Side-chain replacements in a nanobody against a bacterial enoyl-CoA hydratase/isomerase

The target was a bacterial protein of the enoyl-CoA hydratase/isomerase family. Its site was a largely helical surface, with hydrophobic patches set among charged side chains. The structures were computed rather than measured, as was each verdict on whether binding rose, fell or held.

Target sequence: MSDDAVIISRKRDIATLRLNRPAKYNALNQDLLDRLHGAAAELAFDDDVRAVVLTGEGKAFCAGGDLKEINEDEPDQPGRAFWRLAGRFHEAVKELRAMAKPTIAAINGPAAGGGFSLALACDLRVMSDAAFLKIGYIANGLSIDGGGSFSLPRLVGMGRAMEIAFLDEKISAERALEIGLVNRVASADELDNVAHELANRLAEMPTGALGRAKRLFNASFQNTLERQLELEREAIAEAGNSDEGREGMNAFLEKREPQYR

Starting nanobody (VHH): EVKLVESGGGLVQPGGSLRLSCAASGRTDSISSSGWYRQTPGKQRDLVAGISRGGTAFYGDSVKGRFTISRDNTKNTVYLQMNSLKPEDTAVYYCAARALNPEFQTFDQYWGQGTQVTVSS

Here is the predicted structure of the unmutated complex.
Amino acid sequence: MSDDAVIISRKRDIATLRLNRPAKYNALNQDLLDRLHGAAAELAFDDDVRAVVLTGEGKAFCAGGDLKEINEDEPDQPGRAFWRLAGRFHEAVKELRAMAKPTIAAINGPAAGGGFSLALACDLRVMSDAAFLKIGYIANGLSIDGGGSFSLPRLVGMGRAMEIAFLDEKISAERALEIGLVNRVASADELDNVAHELANRLAEMPTGALGRAKRLFNASFQNTLERQLELEREAIAEAGNSDEGREGMNAFLEKREPQYR
Amino acid sequence: EVKLVESGGGLVQPGGSLRLSCAASGRTDSISSSGWYRQTPGKQRDLVAGISRGGTAFYGDSVKGRFTISRDNTKNTVYLQMNSLKPEDTAVYYCAARALNPEFQTFDQYWGQGTQVTVSS
Repeated sequence: MSDDAVIISRKRDIATLRLNRPAKYNALNQDLLDRLHGAAAELAFDDDVRAVVLTGEGKAFCAGGDLKEINEDEPDQPGRAFWRLAGRFHEAVKELRAMAKPTIAAINGPAAGGGFSLALACDLRVMSDAAFLKIGYIANGLSIDGGGSFSLPRLVGMGRAMEIAFLDEKISAERALEIGLVNRVASADELDNVAHELANRLAEMPTGALGRAKRLFNASFQNTLERQLELEREAIAEAGNSDEGREGMNAFLEKREPQYR
Repeated sequence: EVKLVESGGGLVQPGGSLRLSCAASGRTDSISSSGWYRQTPGKQRDLVAGISRGGTAFYGDSVKGRFTISRDNTKNTVYLQMNSLKPEDTAVYYCAARALNPEFQTFDQYWGQGTQVTVSS
């Protein structure tokens, strides 16, 4: 359990996914990525889990791809190794981004390259004031993966995304908050408390409704207004027939607090 | 769309074994992970086991060590090997899969119709 590359822990209906290669700064190798996808799928399947926190063990959040292992795998054709590793990484990213419950990255330390992209795959981010973000890819002659080229411009705008990617500067917690990369900054000592307080607030919400909002926002990037309005119409009709929708409407009409948790 | 069909349920004595199968059809390349739930009358569905596309398996606490999930990608089929069955394992077992929904660009969960497992003497 403690030697697994990804650890799940649960406290009531909140689960924590912890990257656990601290001696390697949580670098992404095949074993870690397979376990991360499996853990994310497990939590997605578990109806008793209402919110997920993703964080790293040790000094870093995630230093990015394990370039040493990639090079050792296919020394003459590293593109093959990158192809396979990115495929596994992207399975985990898709689940974190798509699961019908909120995901929070608790950025406990440096998040670089694929680690930066992984932090962006969560719905919300709380960042330690001792951490930094660094894109890393292009400065190493590599290309952005892990959903980073999708997420980054949608969070900070295209111009700033180009600047971040091209110049490869460290981004402090203060700057990350200022430009919309993260939602909260906390001291290193308070990071876990701030992340779990946010998760508890989200766990009080109707999980199905949060999931629908997440799906609609994800779909909006490639839809016309007319198509998006039809998806909204279908979603609100589904919500109205749901147990959560009935509880919310009944509680409002009865002038009481709704109970979703 | 993704369609799931379960088979392999039935009546078995305590201590016996059964193997459930879940055959997937349709957009099977879009399936990211698959699993099994079970439900007894009057209760919510409980997660029994699941497996990611990469082969990582996970299990509910009550079945660890007794059940094994596996997949055959050439047949698009997921299996649940159930050993050392107990009367408490009696339930309707449902196959589930999480697959990309191209209209929402998110994963939806698809369900089979269920297969009955009864453990009794």

Numbering ran sequentially along each chain, without an antibody scheme. Each mutant was made from the best design so far, called the reference, and compared with it.

The first mutant changed L to Y at position 100 in the binder's CDR3, where leucine had no consistent contact with the target. In a word, the prediction was "better", and this became the reference. Y100 lay against target K94, probably because the larger ring could reach the hydrocarbon part of the lysine.

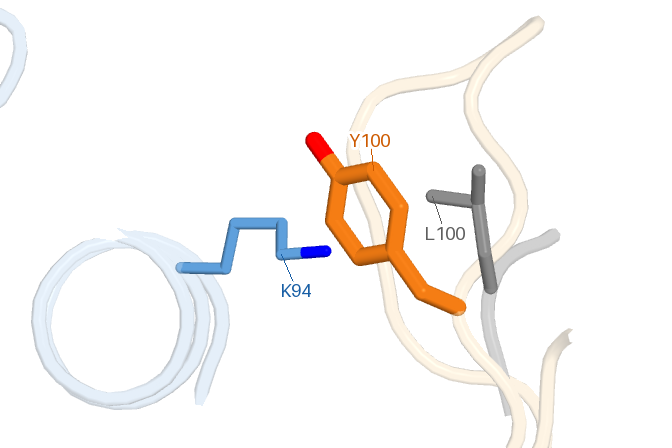
L to Y at position 100 beside target K94, with the old side chain gray, the new one orange and target residues blue. The close-ups each come from a single predicted structure, whose polar contacts are dashed; the text goes by what most predictions agree on, which may be fewer bonds.

The second mutant combined S to W at position 33 in CDR1 with F to L at position 107 in CDR3. The serine had touched target F45, and the phenylalanine target K94, E95 and A98. The predicted outcome was a large loss of binding, and the reference stayed. No reliable pose emerged. Tryptophan may have crowded F45, although the two effects could not be separated.

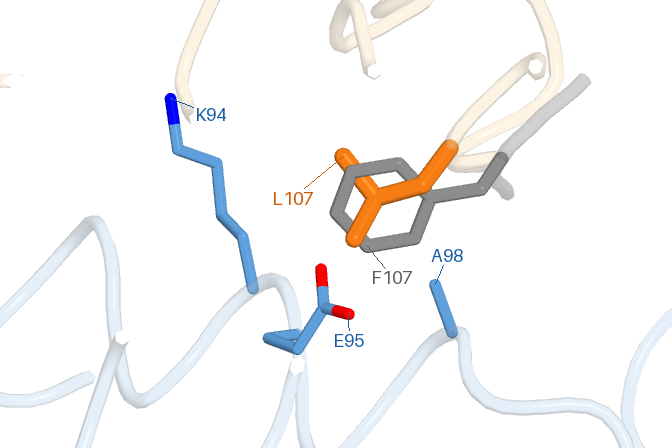
F to L at position 107, with target K94, E95 and A98.

In CDR2, S to K at position 52 came with R to S at position 53. The serine had grazed target H37 and G38, while the arginine formed a salt bridge with target E91 near the like-charged K94. With these replacements, the modelled association deteriorated sharply, and neither was kept. The binder could not be placed with confidence. A long lysine may have fitted poorly, and losing the salt bridge may have added a cost.

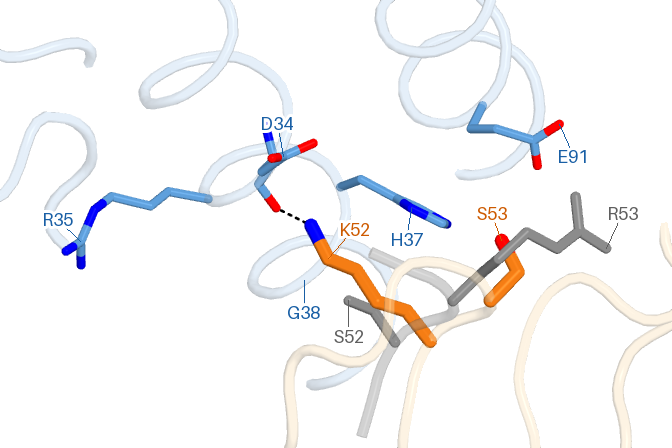
S to K at position 52 and R to S at position 53, with target H37, G38 and E91.

Next came S to G at position 34 in CDR1 and F to N at position 58 in CDR2. The serine had only brushed target F45, whereas the phenylalanine covered target A41, E42 and F45. Against the reference, this was predicted to be a far poorer binder, and it was dropped. Its pose was uncertain, but a small polar amide was plausibly a poor substitute for a ring lying along a helix.

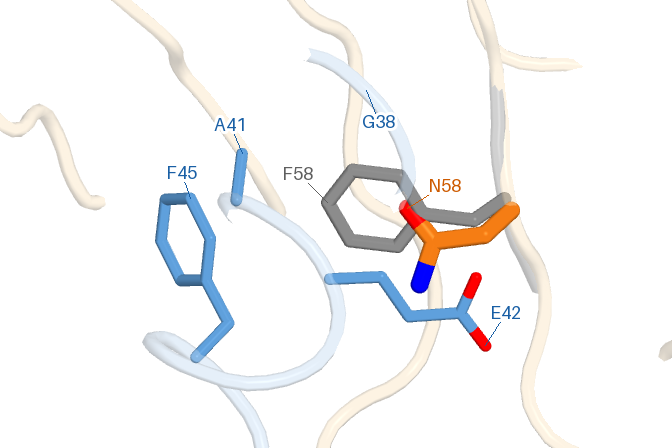
F to N at position 58, laid onto the earlier design's pose, with target G38, A41, E42 and F45.

The fifth mutant changed T to S at position 106 and F to Y at position 107. In CDR3, the threonine had rested on target R215, and the phenylalanine on target K94, E95 and A98. The pair seemed inconsequential for predicted binding, so the reference stood. Both residues kept their packing and added hydrogen bonds, S106 to target R215 and Y107 to target E95. These may only have repaid the cost of taking polar groups out of water.

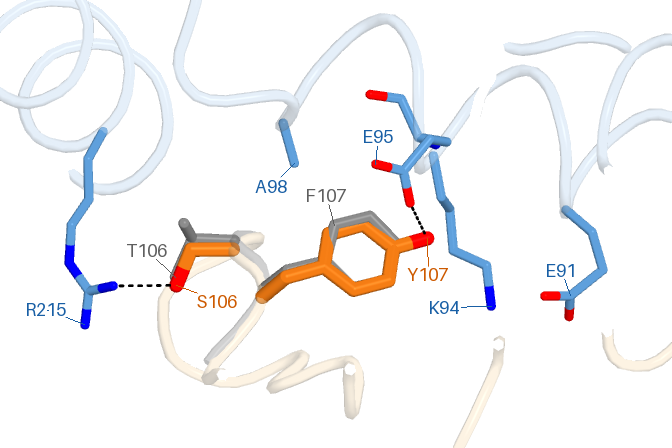
T to S at position 106 and F to Y at position 107, with target K94, E95, A98 and R215.

Also in CDR3, Y to K at position 100 was paired with D to P at position 108. The tyrosine had leaned on target K94, and the aspartate formed a salt bridge with target R215. In brief, the prediction was "far worse", and both were discarded. No dependable pose was found. Lysine might have been repelled by K94, while proline removed a charge and may have bent the loop.

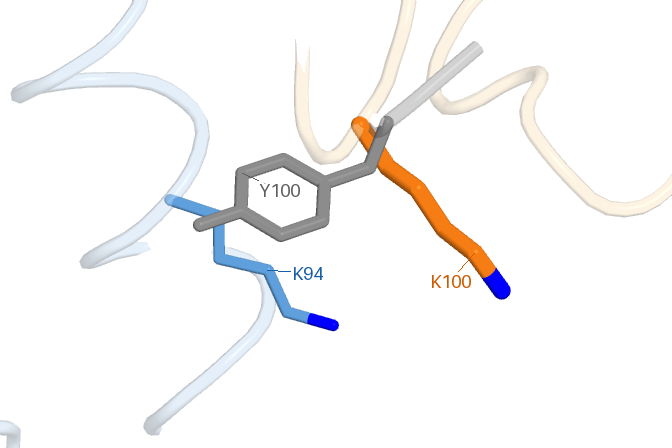
Y to K at position 100, with target K94.

The seventh mutant carried S to D at position 34 and, in CDR2, G to K at position 54. The old residues had made glancing contact with target F45 and D34, respectively. The computed outcome was a large loss of binding, leaving the reference in place. The aspartate still hardly met F45, and the lysine sat near target R88. Binder S32 gained a hydrogen bond to target E95, but binder D108 lost its salt bridge. Repulsion from R88, or a charge beside hydrophobic F45, could have explained the loss.

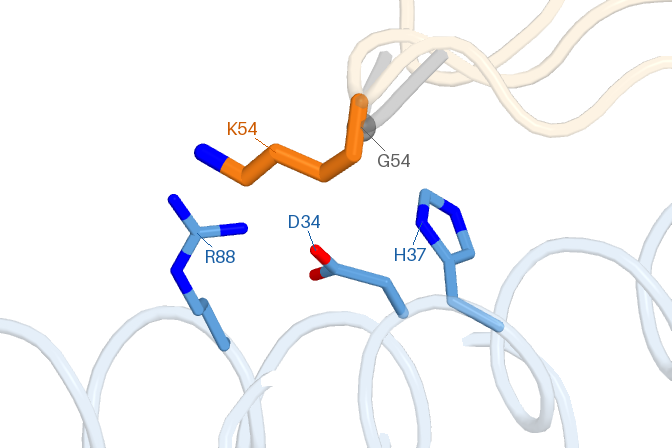
G to K at position 54, with target D34, H37 and R88.

S to G at position 33 was then tried with S to T at position 52. The first serine had packed against target F45, and the second skimmed target H37 and G38. With this pair, the predicted association weakened greatly, and it was set aside. Without a trustworthy pose, contacts could not explain why such small changes cost so much.

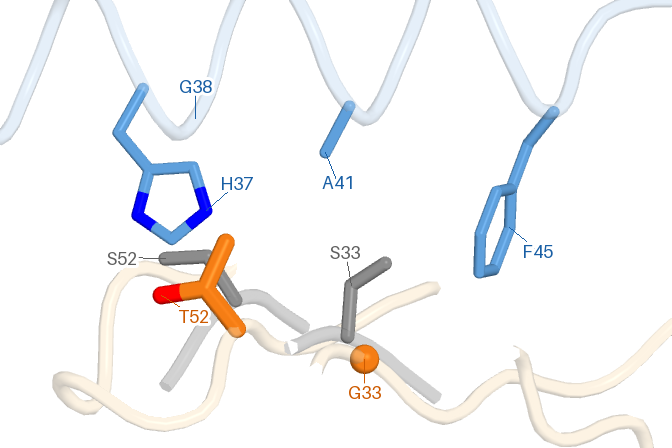
S to G at position 33 and S to T at position 52, with target H37, G38, A41 and F45.

The ninth mutant changed S to T at position 34, at the edge of target F45, and T to S at position 106, against target R215. It was predicted to be a better binder than the reference and took its place. Both new residues kept the old contacts, which left the gain unexplained. S106 had already appeared in a neutral pair, hinting at a role for T34, but neither was tested alone.

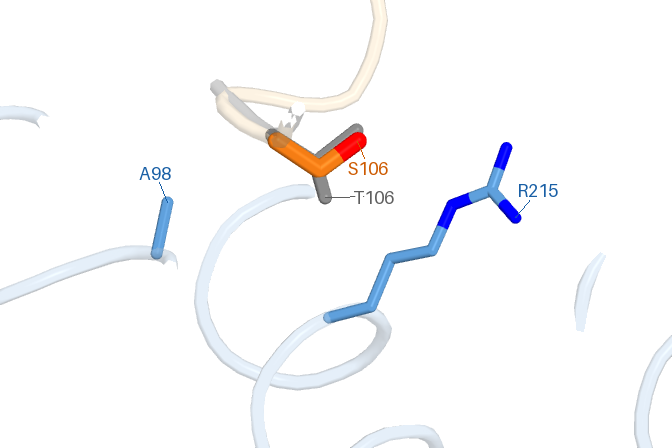
T to S at position 106, with target A98 and R215.

A single replacement followed, F to Y at position 58, where the ring had lain across target A41, E42 and F45. It seemed strongly unfavorable to predicted binding and was not retained. The mutant had no well-defined pose. Since only a hydroxyl was added, the ring's tip probably lacked room or a polar partner.

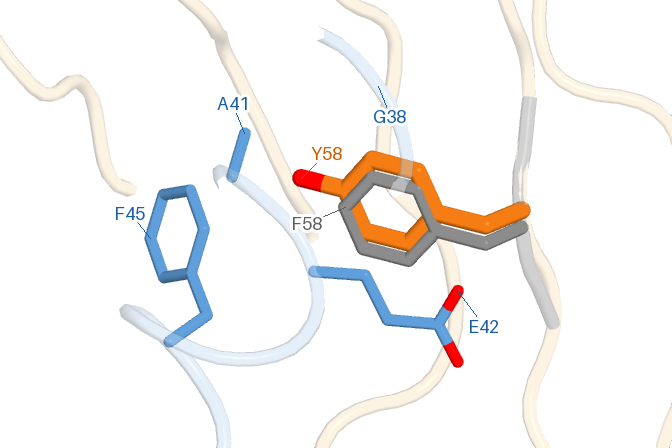
F to Y at position 58, with target G38, A41, E42 and F45.

The eleventh mutant joined R to N at position 53 with Q to L at position 105 in CDR3. The arginine had paired with target E91 close to K94, and the glutamine touched target N218. The computed verdict, in a word, was "better", and this became the reference. N53 hydrogen-bonded to target R88, while L105 reached target F150 as well as N218. Extra hydrophobic packing, the new bond or relief from like-charge repulsion may have outweighed the lost salt bridge.

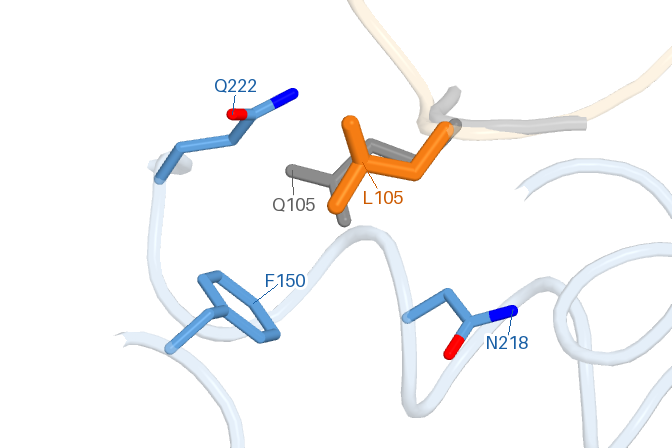
Q to L at position 105, with target F150, N218 and Q222.

G to Y at position 54 was next combined with R to I at position 98 in CDR3. The glycine had just reached target R88, and the arginine lay on target A44 and F45 while forming a salt bridge with E95. The outcome was a steep fall in predicted binding, so neither was adopted. Y54 met target R88 and E91, but I98 retained only F45. Binder S32 gained a bond to target E95, while binder L47 and N53 lost contacts with target D46 and R88, respectively. Losing arginine's dual role and crowding CDR2 were both plausible causes.

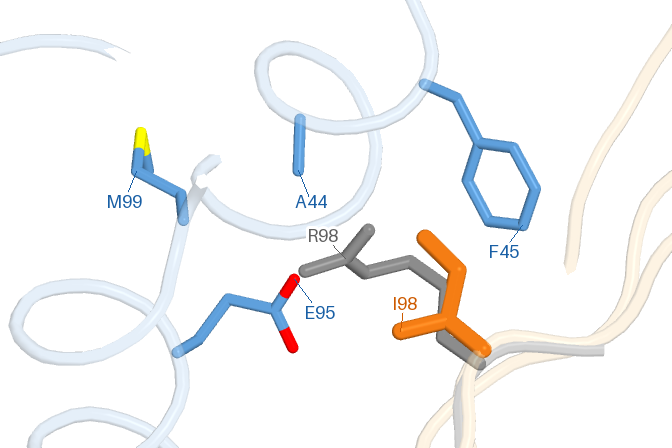
R to I at position 98, with target A44, F45, E95 and M99.

The thirteenth mutant changed S to N at position 32 in CDR1 and G to L at position 54. The serine had hydrogen-bonded to target H37, and the glycine lightly touched target R88. With these replacements, the modelled association seemed to deteriorate, and the reference remained. N32 lay against target H37 and bonded to E91, while L54 contacted target H37, R88 and E91. These contacts apparently did not compensate for the lost hydrogen bonds from position 32 to H37 and from binder N53 to R88.

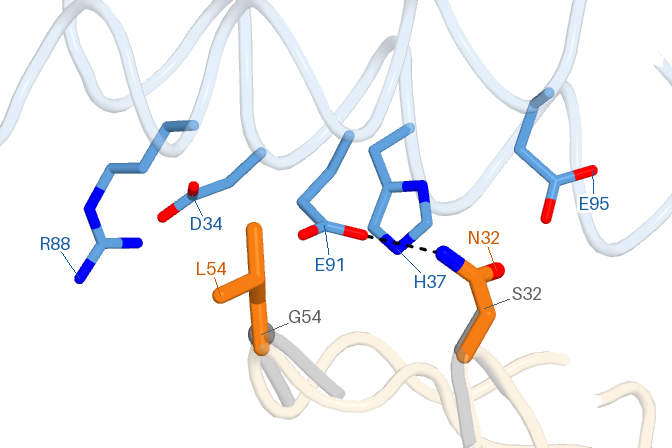
S to N at position 32 and G to L at position 54, with target H37, R88 and E91.

Another mutant paired S to D at position 32 with F to W at position 58. The serine had bonded to target H37, and the phenylalanine covered target A41, E42 and F45. Against the reference, it was predicted to bind far more poorly and was rejected. D32 kept the H37 bond but approached the acidic target residues E91 and E95, while W58 kept the ring's partners. Binder T56 lost its bond to the backbone of target D34, and the backbone of binder L105 gained one to target N218. Repulsion, excess ring size or both were likely responsible.

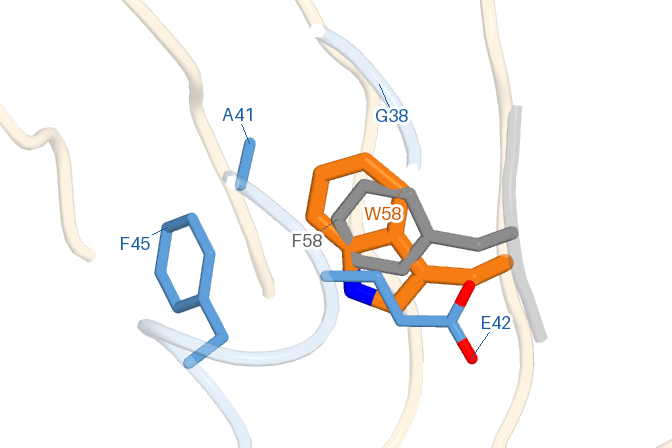
F to W at position 58, with target G38, A41, E42 and F45.

The fifteenth mutant changed F to P at position 107, which had rested on target K94, E95 and A98. This seemed to matter little to predicted binding, and the reference was kept. Proline touched the same three residues, suggesting that an aromatic ring was unnecessary. Binder F104 traded target R227 for R215, binder S106 left R215, and binder S32 lost its bond to target H37.

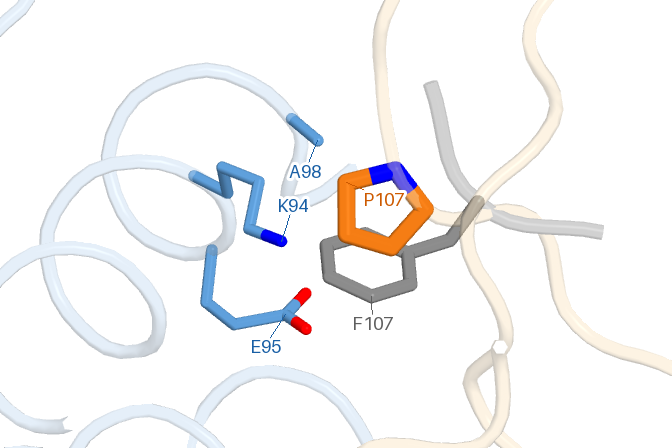
F to P at position 107, with target K94, E95 and A98.

The best design overall was the eleventh mutant, carrying T34, N53, Y100, L105 and S106. It was predicted to bind far better than the start, with a confidently modelled interface.

Final sequence: EVKLVESGGGLVQPGGSLRLSCAASGRTDSISSTGWYRQTPGKQRDLVAGISNGGTAFYGDSVKGRFTISRDNTKNTVYLQMNSLKPEDTAVYYCAARAYNPEFLSFDQYWGQGTQVTVSS

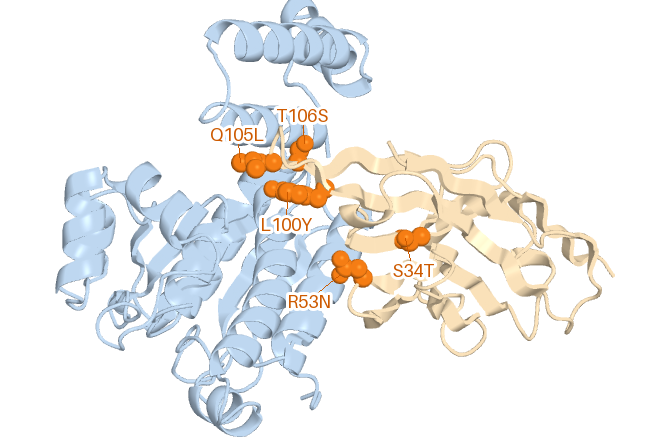
The final complex, with the target pale blue, the binder pale orange and side chains differing from the start as orange spheres.

The predictions favored a binder that surrounded target F45 with S33, F58, R98 and the framework residues Y37 and L47, with R98 also pairing with target E95. Position 58 preferred phenylalanine even over tyrosine. In CDR3, they favored tyrosine at 100 against target K94, and the best design placed hydrophobic F104 on target A219, R227 and L231, and L105 on target F150 and N218. Position 107 accepted either phenylalanine or proline.

Elsewhere, the favored design had small, neutral polar residues at binder positions 32, 33, 34, 52, 53 and 106, and glycine at 54, although this evidence came from paired replacements. The changes to avoid appeared to be bulk at 33, 52 or 54, positive charge near target R88 or K94, and negative charge near target E91 and E95.